Designing a minibinder against a polyketide cyclase

The surface covered by the binder was a largely helical, hydrophobic patch on a polyketide cyclase from Actinomycetes. All structures and outcomes described here came from computation, and none was measured in an experiment.

Target sequence: MRVNNVHSRVFTVDSLEQVGALIDSLAGDNDRLWPRQNWPAMRFDRPLAVGASGGHGPIRYDVAEYQPGRRVRFAFTRPTGLHGYHEWAARPVAGGYELRHRLVANTTGWPVLSWPLIWRPMHDALIEDALDKAVATLGCGEPRSSWSGYVRMLRRAASLRGRP

Starting binder, 82 residues: MSFEELLRDDRMIEELAREFARRFPDREEAERYLRERFGLTEEEAALLALRLVAYMMEKSGDDPGGEAERFFERAMRILEER

In silico complex, binder last:
């Protein structure tokens, strides 16, 4: 089954570099984008660069492409049956600078069922939390992430911390 | 039919799992469909989703270590403690 999932926010900040710096901070000691307070941290076996291997929780991937301050693409290596990538990109748009997350994959095997029922709801919640973290980091925009009761139950089943 | 009876109805679970594998694209439609078709709360819909995934992974042999089954069992315990 083909998957194309997109999340974005536009920031009215002074430069593309402010948004791009969030991408460059991923998986580092001071990660300013990945929402590691409520989700498994993104980590790699080396600093963010092409060929680094890692992931978050059970989702594993390698850094396949990296343009500092602009774009990073992660090619999935686990779970079995998830074939593709996810990426962060920053670009100028009308009204400011867009930070975009995109997941493009083909599912086979158990991900055909588990993506729509489990992983997509969790993924959407995680990425919207990341974009809210970007709002807080840049001091610009409005937070809008909200977990549904469905997502809260899935998080409890996965033993993730609930919001206070 | 009660929600507990639905969860234990292997024929219905198999039919739902196959339907979802064919029908639902990358959108929120799956959760809403479960809630509306069976009159479920959001928590019950999540539990049914975990049951569907656990059933199909067990049937295909794609759940080494039983991770999906454990997620379903944890969700059942959470619901029972209410």
């Amino acid at each position: 089954m083909r998957v194309n999932n997109v999340h974005s926010r536009v920031f009215t900040v002074d430069s593309l570099e402010q948004v791009g710096a969030l991408i460059d901070s991923l998986a580092g000691d001071n990660d300013r984008l990945w929402p590691r307070q409520n989700w498994p941290a993104m980590r790699f076996d080396r600093p963010l660069a092409v060929g680094a291997s890692g992931g978050h929780g059970p989702i594993r991937y390698d850094v396949a492409e990296y343009q500092p301050g602009r774009r990073v693409r992660f090619a999935f290596t686990r779970p079995t049956g998830l074939h593709g990538y996810h990426e962060w990109a920053a670009r100028p748009v009308a009204g400011g600078y867009e930070l975009r997350h995109r997941l493009v994959a083909n599912t086979t095997g158990w991900p055909v069922l588990s993506w729509p029922l489990i992983w997509r709801p969790m993924h959407d919640a995680l990425i919207e939390d990341a974009l809210d973290k970007a709002v807080a980091t840049l001091g610009c925009g409005e937070p809008r992430s909200s977990w549904s009761g469905y997502v809260r139950m899935l998080r409890r089943a996965a033993s993730l911390r609930g919001r206070p | 039919m009660s929600f507990e009876e639905l969860l234990r109805d292997d024929r219905m679970i198999e039919e739902l799992a196959r339907e979802f594998a064919r029908r639902f694209p990358d959108r929120e439609e799956a959760e809403r469909y479960l809630r509306e078709r069976f009159g479920l709360t959001e928590e019950e819909a999540a539990l049914l989703a975990l049951r569907l995934v656990a059933y199909m992974m067990e049937k295909s042999g794609d759940d080494p270590g039983g991770e999906a089954e454990r997620f379903f069992e944890r969700a059942m315990r959470i619901l029972e403690e209410r």

Two stretches of the target formed most of the patch, one including Trp110, Leu113, Leu117 and Ile118, the other Tyr150, Met153, Leu154 and Ala157. The binder's helix 4 lay across both, and its helix 5 met the second. Below, residues numbered above 82 belong to the target, and the rest belong to the binder unless stated otherwise. Each trial was made on, and compared with, the baseline, meaning the best design up to that point.

Trial 1. Arg74Tyr + Ala75Tyr gave a poorer predicted binder. In helix 5, Arg74 had rested against Ala157 and formed hydrogen bonds to its backbone and to Ser159, while Ala75 only grazed Met153 and Ala157. The variant could not be placed reliably on the target. Lost hydrogen bonds or crowding by the new rings could have been responsible.

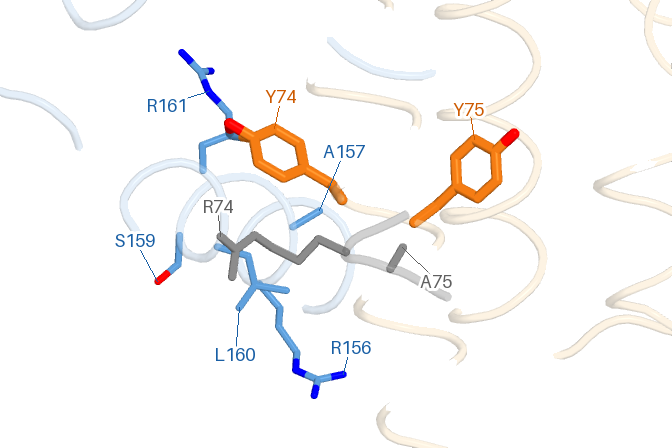
Arg74Tyr + Ala75Tyr near target Arg156, Ala157 and Ser159, with old side chains in gray, new ones in orange and target residues in blue. In every panel, a dashed line is a polar contact in that particular model; the text goes by what most predictions agree on, which may be fewer bonds.

Trial 2. With Val53Phe, predicted affinity was much lower. Val53, in helix 4, had nestled among Leu113, Ser114, Leu117 and Ile118, and no dependable binding arrangement emerged with phenylalanine there. Both side chains are hydrophobic, so the likely problem was size: a space that suited valine had little room for an aromatic ring.

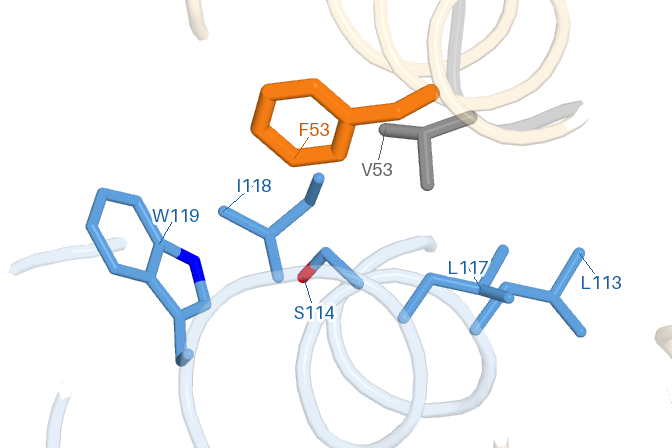
Val53Phe with target Leu113, Ser114, Leu117 and Ile118.

Trial 3. Phe20Tyr + Phe24Leu was predicted to be severely damaging. Phe20, in helix 2, had leaned on Leu117, and the loop residue Phe24 had brushed Pro116 and the target's Met1. The variant's position on the target was uncertain. A hydroxyl beside Leu117 or the loss of a ring at position 24 may have been costly, but the two were not separated.

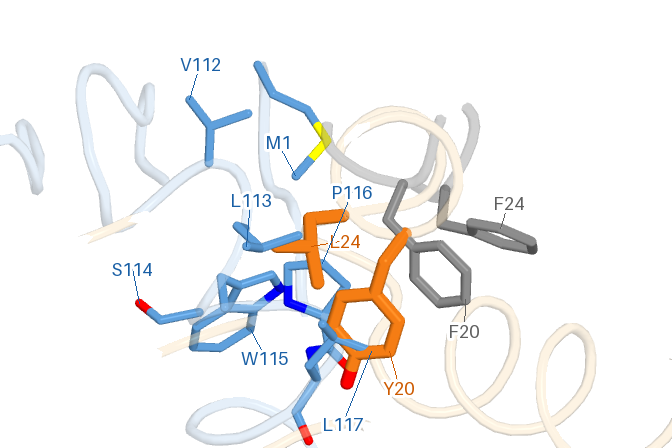
Phe20Tyr + Phe24Leu, laid onto the earlier design's pose, near target Met1, Pro116 and Leu117.

Trial 4. Met57Lys raised predicted affinity and was carried into the baseline. Like methionine before it, the lysine in helix 4 lay against Trp110, and Arg27 gained a contact with Pro121. Lysine can lay its hydrocarbon stem on a tryptophan ring while keeping its charge in water, which may have suited this edge of the patch.

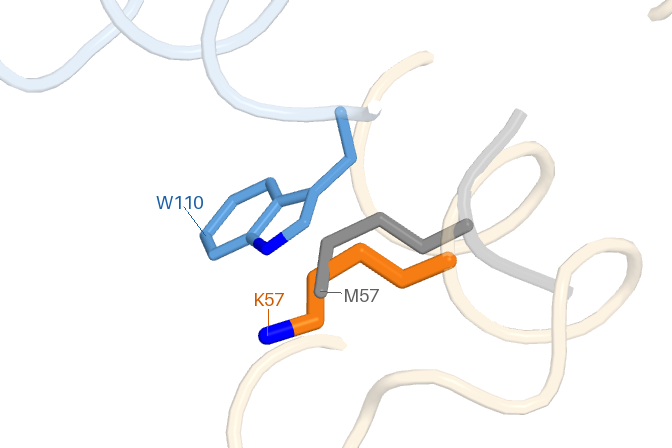
Met57Lys beside target Trp110.

Trial 5. Leu50Val + Ala75Met made a poorer predicted binder. Leu50, in helix 4, had pressed against Ile118 and Leu154, which the shorter valine scarcely reached. Met75 found no lasting target contact, and Arg74 lost its hydrogen bond to Ser159. Looser hydrophobic packing was a plausible cause, although either change could have contributed.

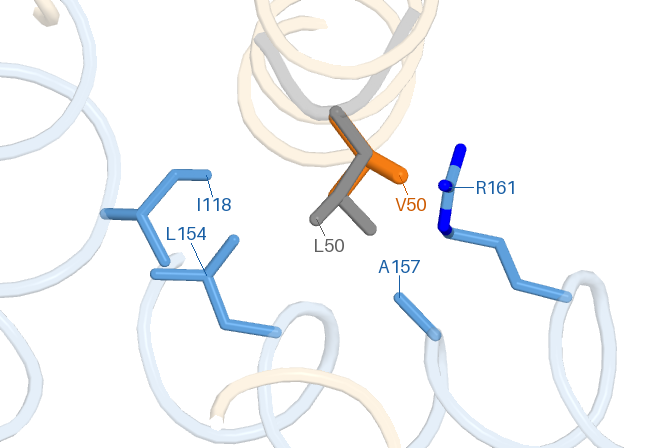
Leu50Val near target Ile118 and Leu154.

Trial 6. Predicted affinity fell with Leu34Glu. Leu34, in helix 3, had only skimmed Leu117, and glutamate made no persistent target contact. Arg27 picked up Pro116, but Leu52 lost its hold on Leu117. A charge near this hydrophobic cluster probably disturbed the neighbors that formed the interface.

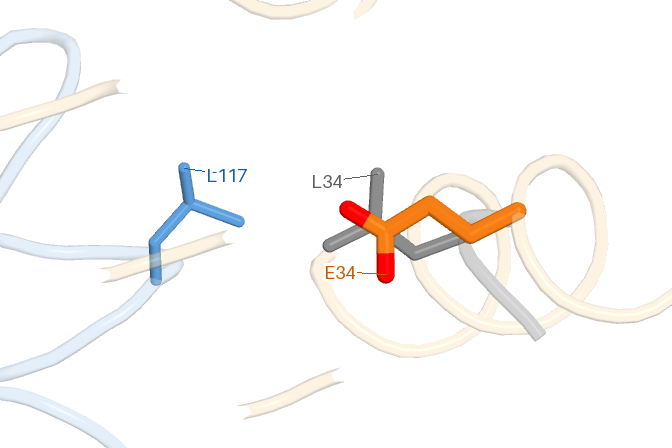
Leu34Glu near target Leu117.

Trial 7. Ala45Val + Leu50Lys was a much poorer predicted binder. In helix 4, Ala45 had sat against Tyr150, and Leu50 against Ile118 and Leu154. No trustworthy complex was obtained for the variant. Lysine at position 50 would bring a charge between hydrophobic side chains, where shedding water is costly, and valine may also have crowded Tyr150.

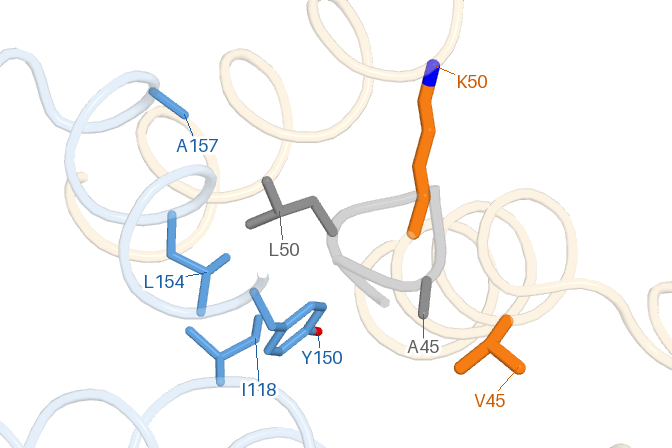
Ala45Val + Leu50Lys with target Ile118, Tyr150 and Leu154.

Trial 8. Asp26Ser + Glu43Met lowered predicted affinity sharply. The loop residue Asp26 had formed a salt bridge with Arg120, and Glu43, in helix 4, had touched Met153. The variant had no well-defined placement. Serine cannot supply the charge for that bridge, which offered one explanation, but an effect of Met43 could not be excluded.

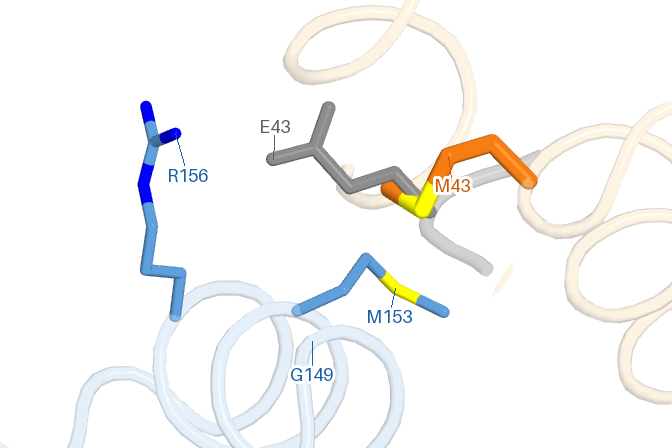
Glu43Met near target Gly149, Met153 and Arg156.

Trial 9. Leu52Val was predicted to be highly damaging. Leu52, in helix 4, had lain against Leu117, whereas valine made only a glancing contact with Leu113. Phe20 also left Leu117, and the Arg27–Pro121 and Glu31–Tyr150 contacts disappeared. New contacts formed between Arg27 and Leu117, Leu50 and Met153, and Phe71 and Leu154. Valine is shorter and less favorable in helices, so leucine's shape probably mattered.

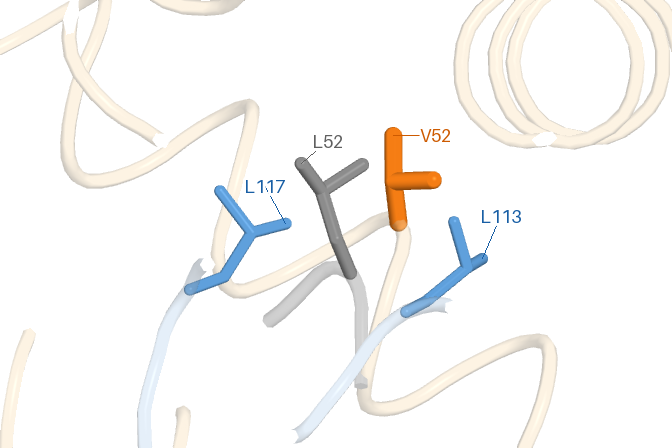
Leu52Val with target Leu113 and Leu117.

Trial 10. Glu31Asp was predicted to be tolerated, leaving the baseline in place. Both acids touched Tyr150 from helix 3, which suggested that this contact did not depend on the exact length of the side chain.

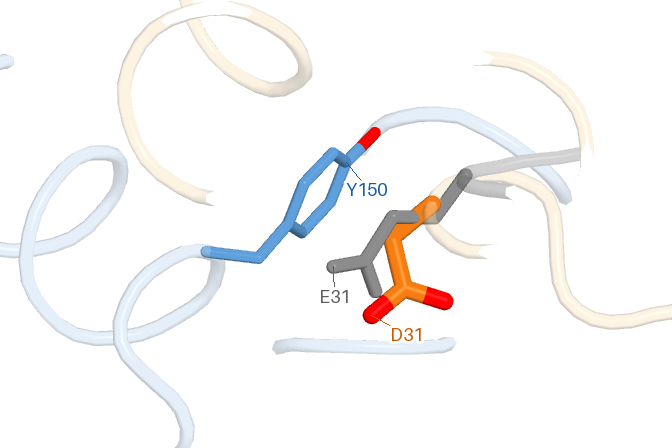
Glu31Asp beside target Tyr150.

Trial 11. Ala45Ser + Ala49Leu produced a far poorer predicted binder. Both alanines in helix 4 had met Tyr150, and Ala49 had also met Leu117. Ser45 had no stable target contact, and Leu49 kept only Leu117. The surrounding contacts shifted as in trial 9, including the loss of Glu31 from Tyr150. Small nonpolar side chains may have let the helix approach the tyrosine closely.

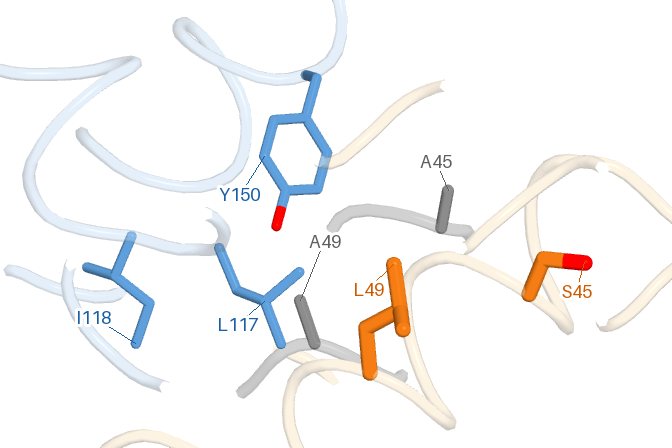
Ala45Ser + Ala49Leu with target Leu117, Ile118 and Tyr150.

Trial 12. For Arg27Asp + Ala49Pro, predicted affinity was far lower. Arg27, in helix 3, had lain along Arg120 and Pro121 and formed a salt bridge with Asp124, while Ala49 had faced Leu117 and Tyr150. The variant's binding mode was left unresolved. Aspartate could repel Asp124, and proline, which lacks a backbone amide hydrogen, could distort helix 4. Either might have sufficed.

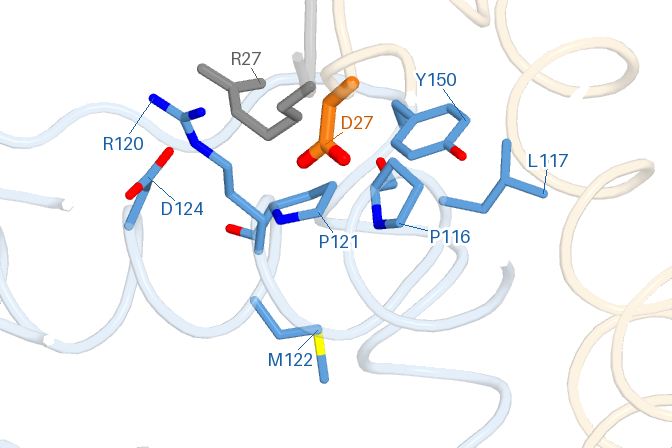
Arg27Asp, laid onto the earlier design's pose, near target Arg120, Pro121 and Asp124.

Trial 13. Glu31Ile + Phe71Leu left predicted affinity about the same and was not adopted. Isoleucine retained the contact with Tyr150. In helix 5, Leu71 touched Ala157 as well as Ala158, the partner of Phe71. Glu42 gained a hydrogen bond to the Tyr150 backbone, and Arg27 lost Pro121. Unless opposing effects cancelled, neither the charge at position 31 nor the ring at position 71 was essential.

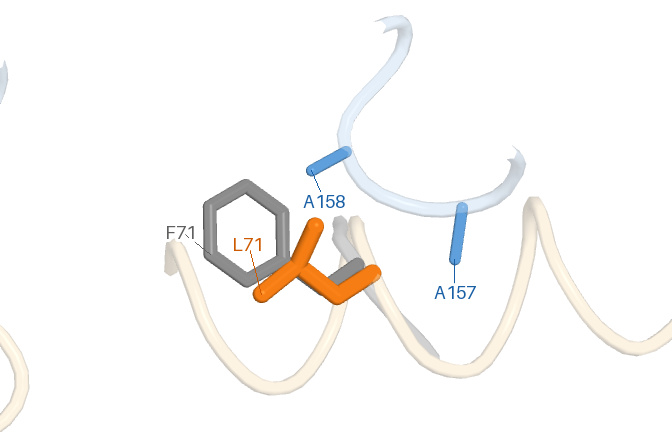
Phe71Leu beside target Ala157 and Ala158.

Trial 14. Phe24Met was predicted to be neutral, and the baseline stood. Phenylalanine in this loop had contacted the target's Met1, and methionine kept that contact while also reaching Val112. A flexible hydrophobic chain apparently served as well as a ring, and the added contact brought no evident benefit.

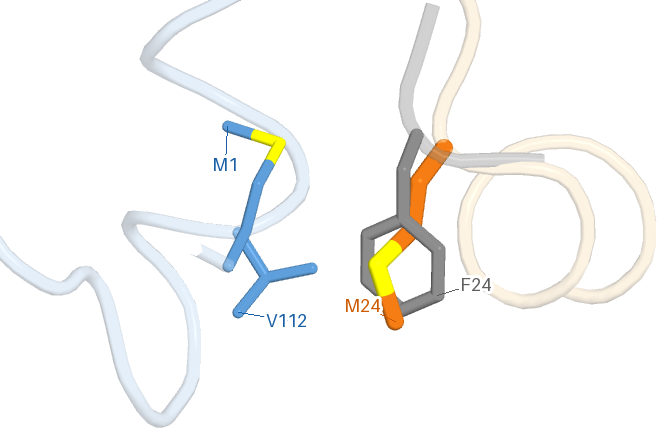
Phe24Met with target Met1 and Val112.

Trial 15. Phe20Tyr + Leu52Phe gave a poorer predicted binder. Both original residues had rested on Leu117. Tyr20 kept that contact and added Leu113, and Leu47 gained Met153, but Phe52 only brushed Leu113 and Leu117. Together with trial 9, this suggested that position 52 needed leucine's shape, although Tyr20, also present in trial 3, may have shared the blame.

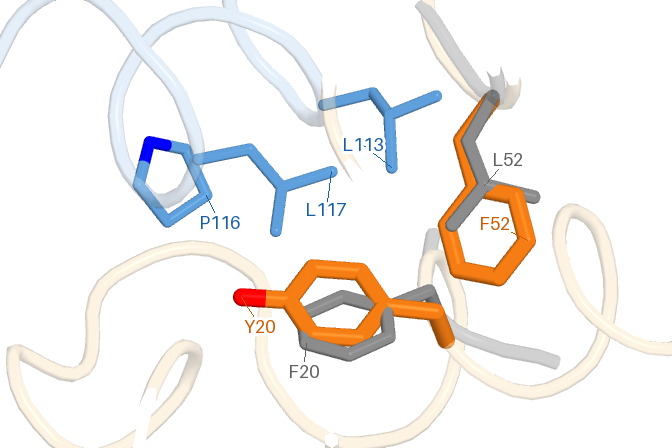
Phe20Tyr + Leu52Phe with target Leu113, Pro116 and Leu117.

Trial 16. Ala75Val was predicted to be damaging. Alanine's faint contacts with Met153 and Ala157 disappeared, as did the Ala49–Tyr150 and Phe71–Ala158 contacts. Leu47 reached Met153, Ile78 reached Ala157 and Glu81 formed a salt bridge with Arg156, evidently without compensating. Valine may have altered how helix 5 was seated, consistent with the results for larger residues here in trials 1 and 5.

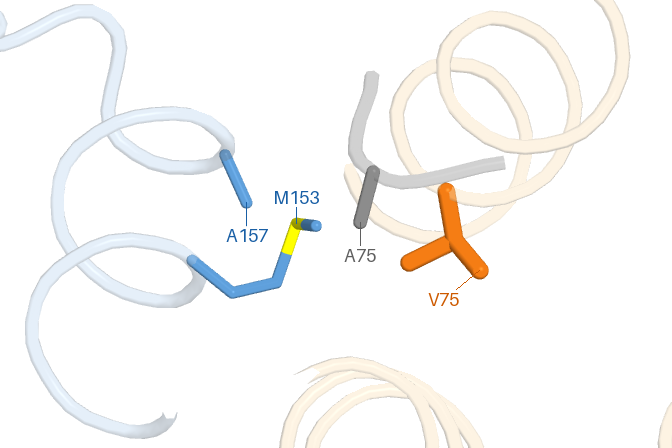
Ala75Val near target Met153 and Ala157.

Trial 17. Glu43Asp + Leu79Ile was predicted to be strongly advantageous, and the pair joined Lys57 in the baseline. Asp43 gave up glutamate's contact with Met153, while Ile79, in helix 5, retained leucine's. Leu50 gained Met153, Arg27 moved from Pro121 to Leu117, and the Phe20–Leu117 and Glu31–Tyr150 contacts were lost. Those shifts had also occurred in trials 9 and 11, so they could not alone explain the gain. A new salt bridge between the binder's Asp62 and the target's Arg78 may have helped, as may a better fit around Met153, but neither change could be credited separately.

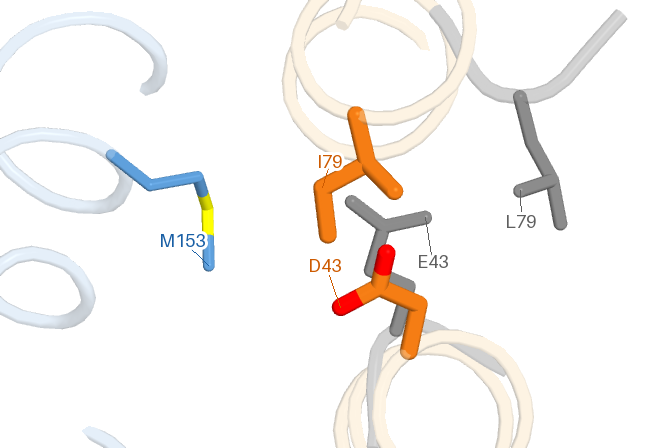
Glu43Asp + Leu79Ile beside target Met153, with the old binder laid onto the new pose.

Trial 18. With Leu48Val, predicted affinity dropped steeply. Neither side chain at this helix 4 position made sustained contact with the target. Even so, the Arg27–Leu117 and Leu50–Met153 contacts vanished, along with the bridge from Asp62 to the target's Arg78. Phe20 returned to Leu117, Arg27 returned to Pro121, and Glu42 formed a hydrogen bond to the Gly149 backbone. The effect was presumably indirect, through the binder's own packing.

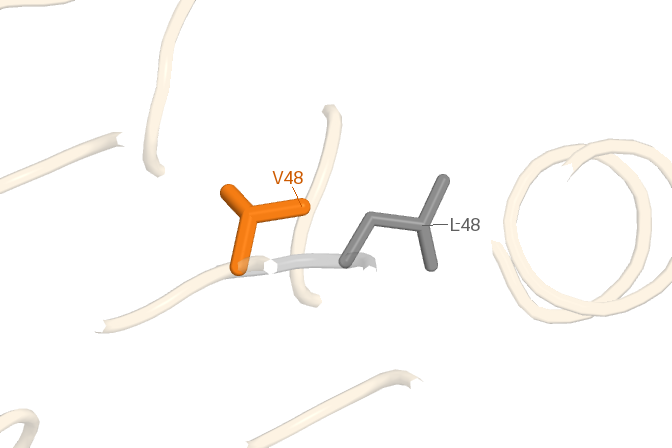
Leu48Val, with no target residue close enough to be drawn.

The best design overall was that of trial 17, carrying Glu43Asp + Met57Lys + Leu79Ile. It was a far better predicted binder than the starting design, and its interface was modelled with confidence.

Final sequence: MSFEELLRDDRMIEELAREFARRFPDREEAERYLRERFGLTEDEAALLALRLVAYMKEKSGDDPGGEAERFFERAMRIIEER

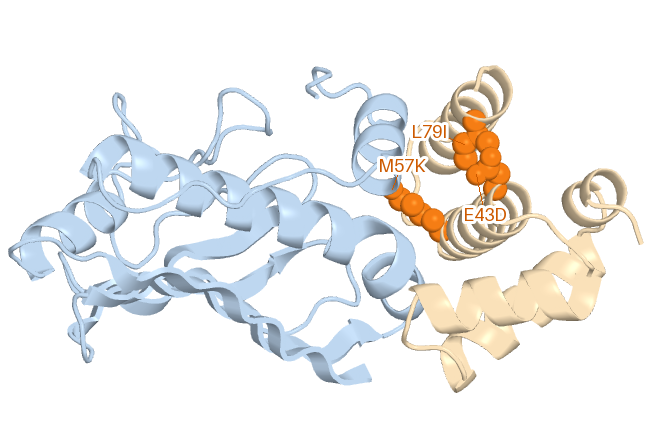
The whole final complex, with the target in pale blue, the binder in pale orange and the side chains that differ from the start as orange spheres.

Taken together, the predictions favored a closely fitted hydrophobic face on helix 4. Ala49 lay against Leu117, Leu50 reached Ile118, Met153 and Leu154, and the compact Val53 sat among Leu113, Ser114, Leu117 and Ile118. Met56 covered Leu113 and Trp110, and lysine was preferred to methionine at position 57, beside Trp110. Helix 5 supplied hydrophobic side chains at positions 71, 78 and 79 for the surface from Met153 to Ala158. At the margins, Arg27 lay against Leu117 and Tyr150, Arg74 formed a hydrogen bond to the Ala157 backbone, and Asp62 paired with the target's Arg78. Asp43 and Ile79 were favored as a pair.

The predictions also favored keeping leucine at positions 34, 48 and 52 and alanine at position 75, which appeared to support the interface with little direct contact in the final design. Positions 24, 31 and 71 accepted some variation on the baseline where they were tested. Changes to avoid included a bulky ring at position 53, a charge at position 34 and valine in place of the supporting residues. On the weaker evidence of paired changes, the predictions also argued against shortening or charging Leu50, replacing Ala45 or Ala49, and reversing the charge of Arg27.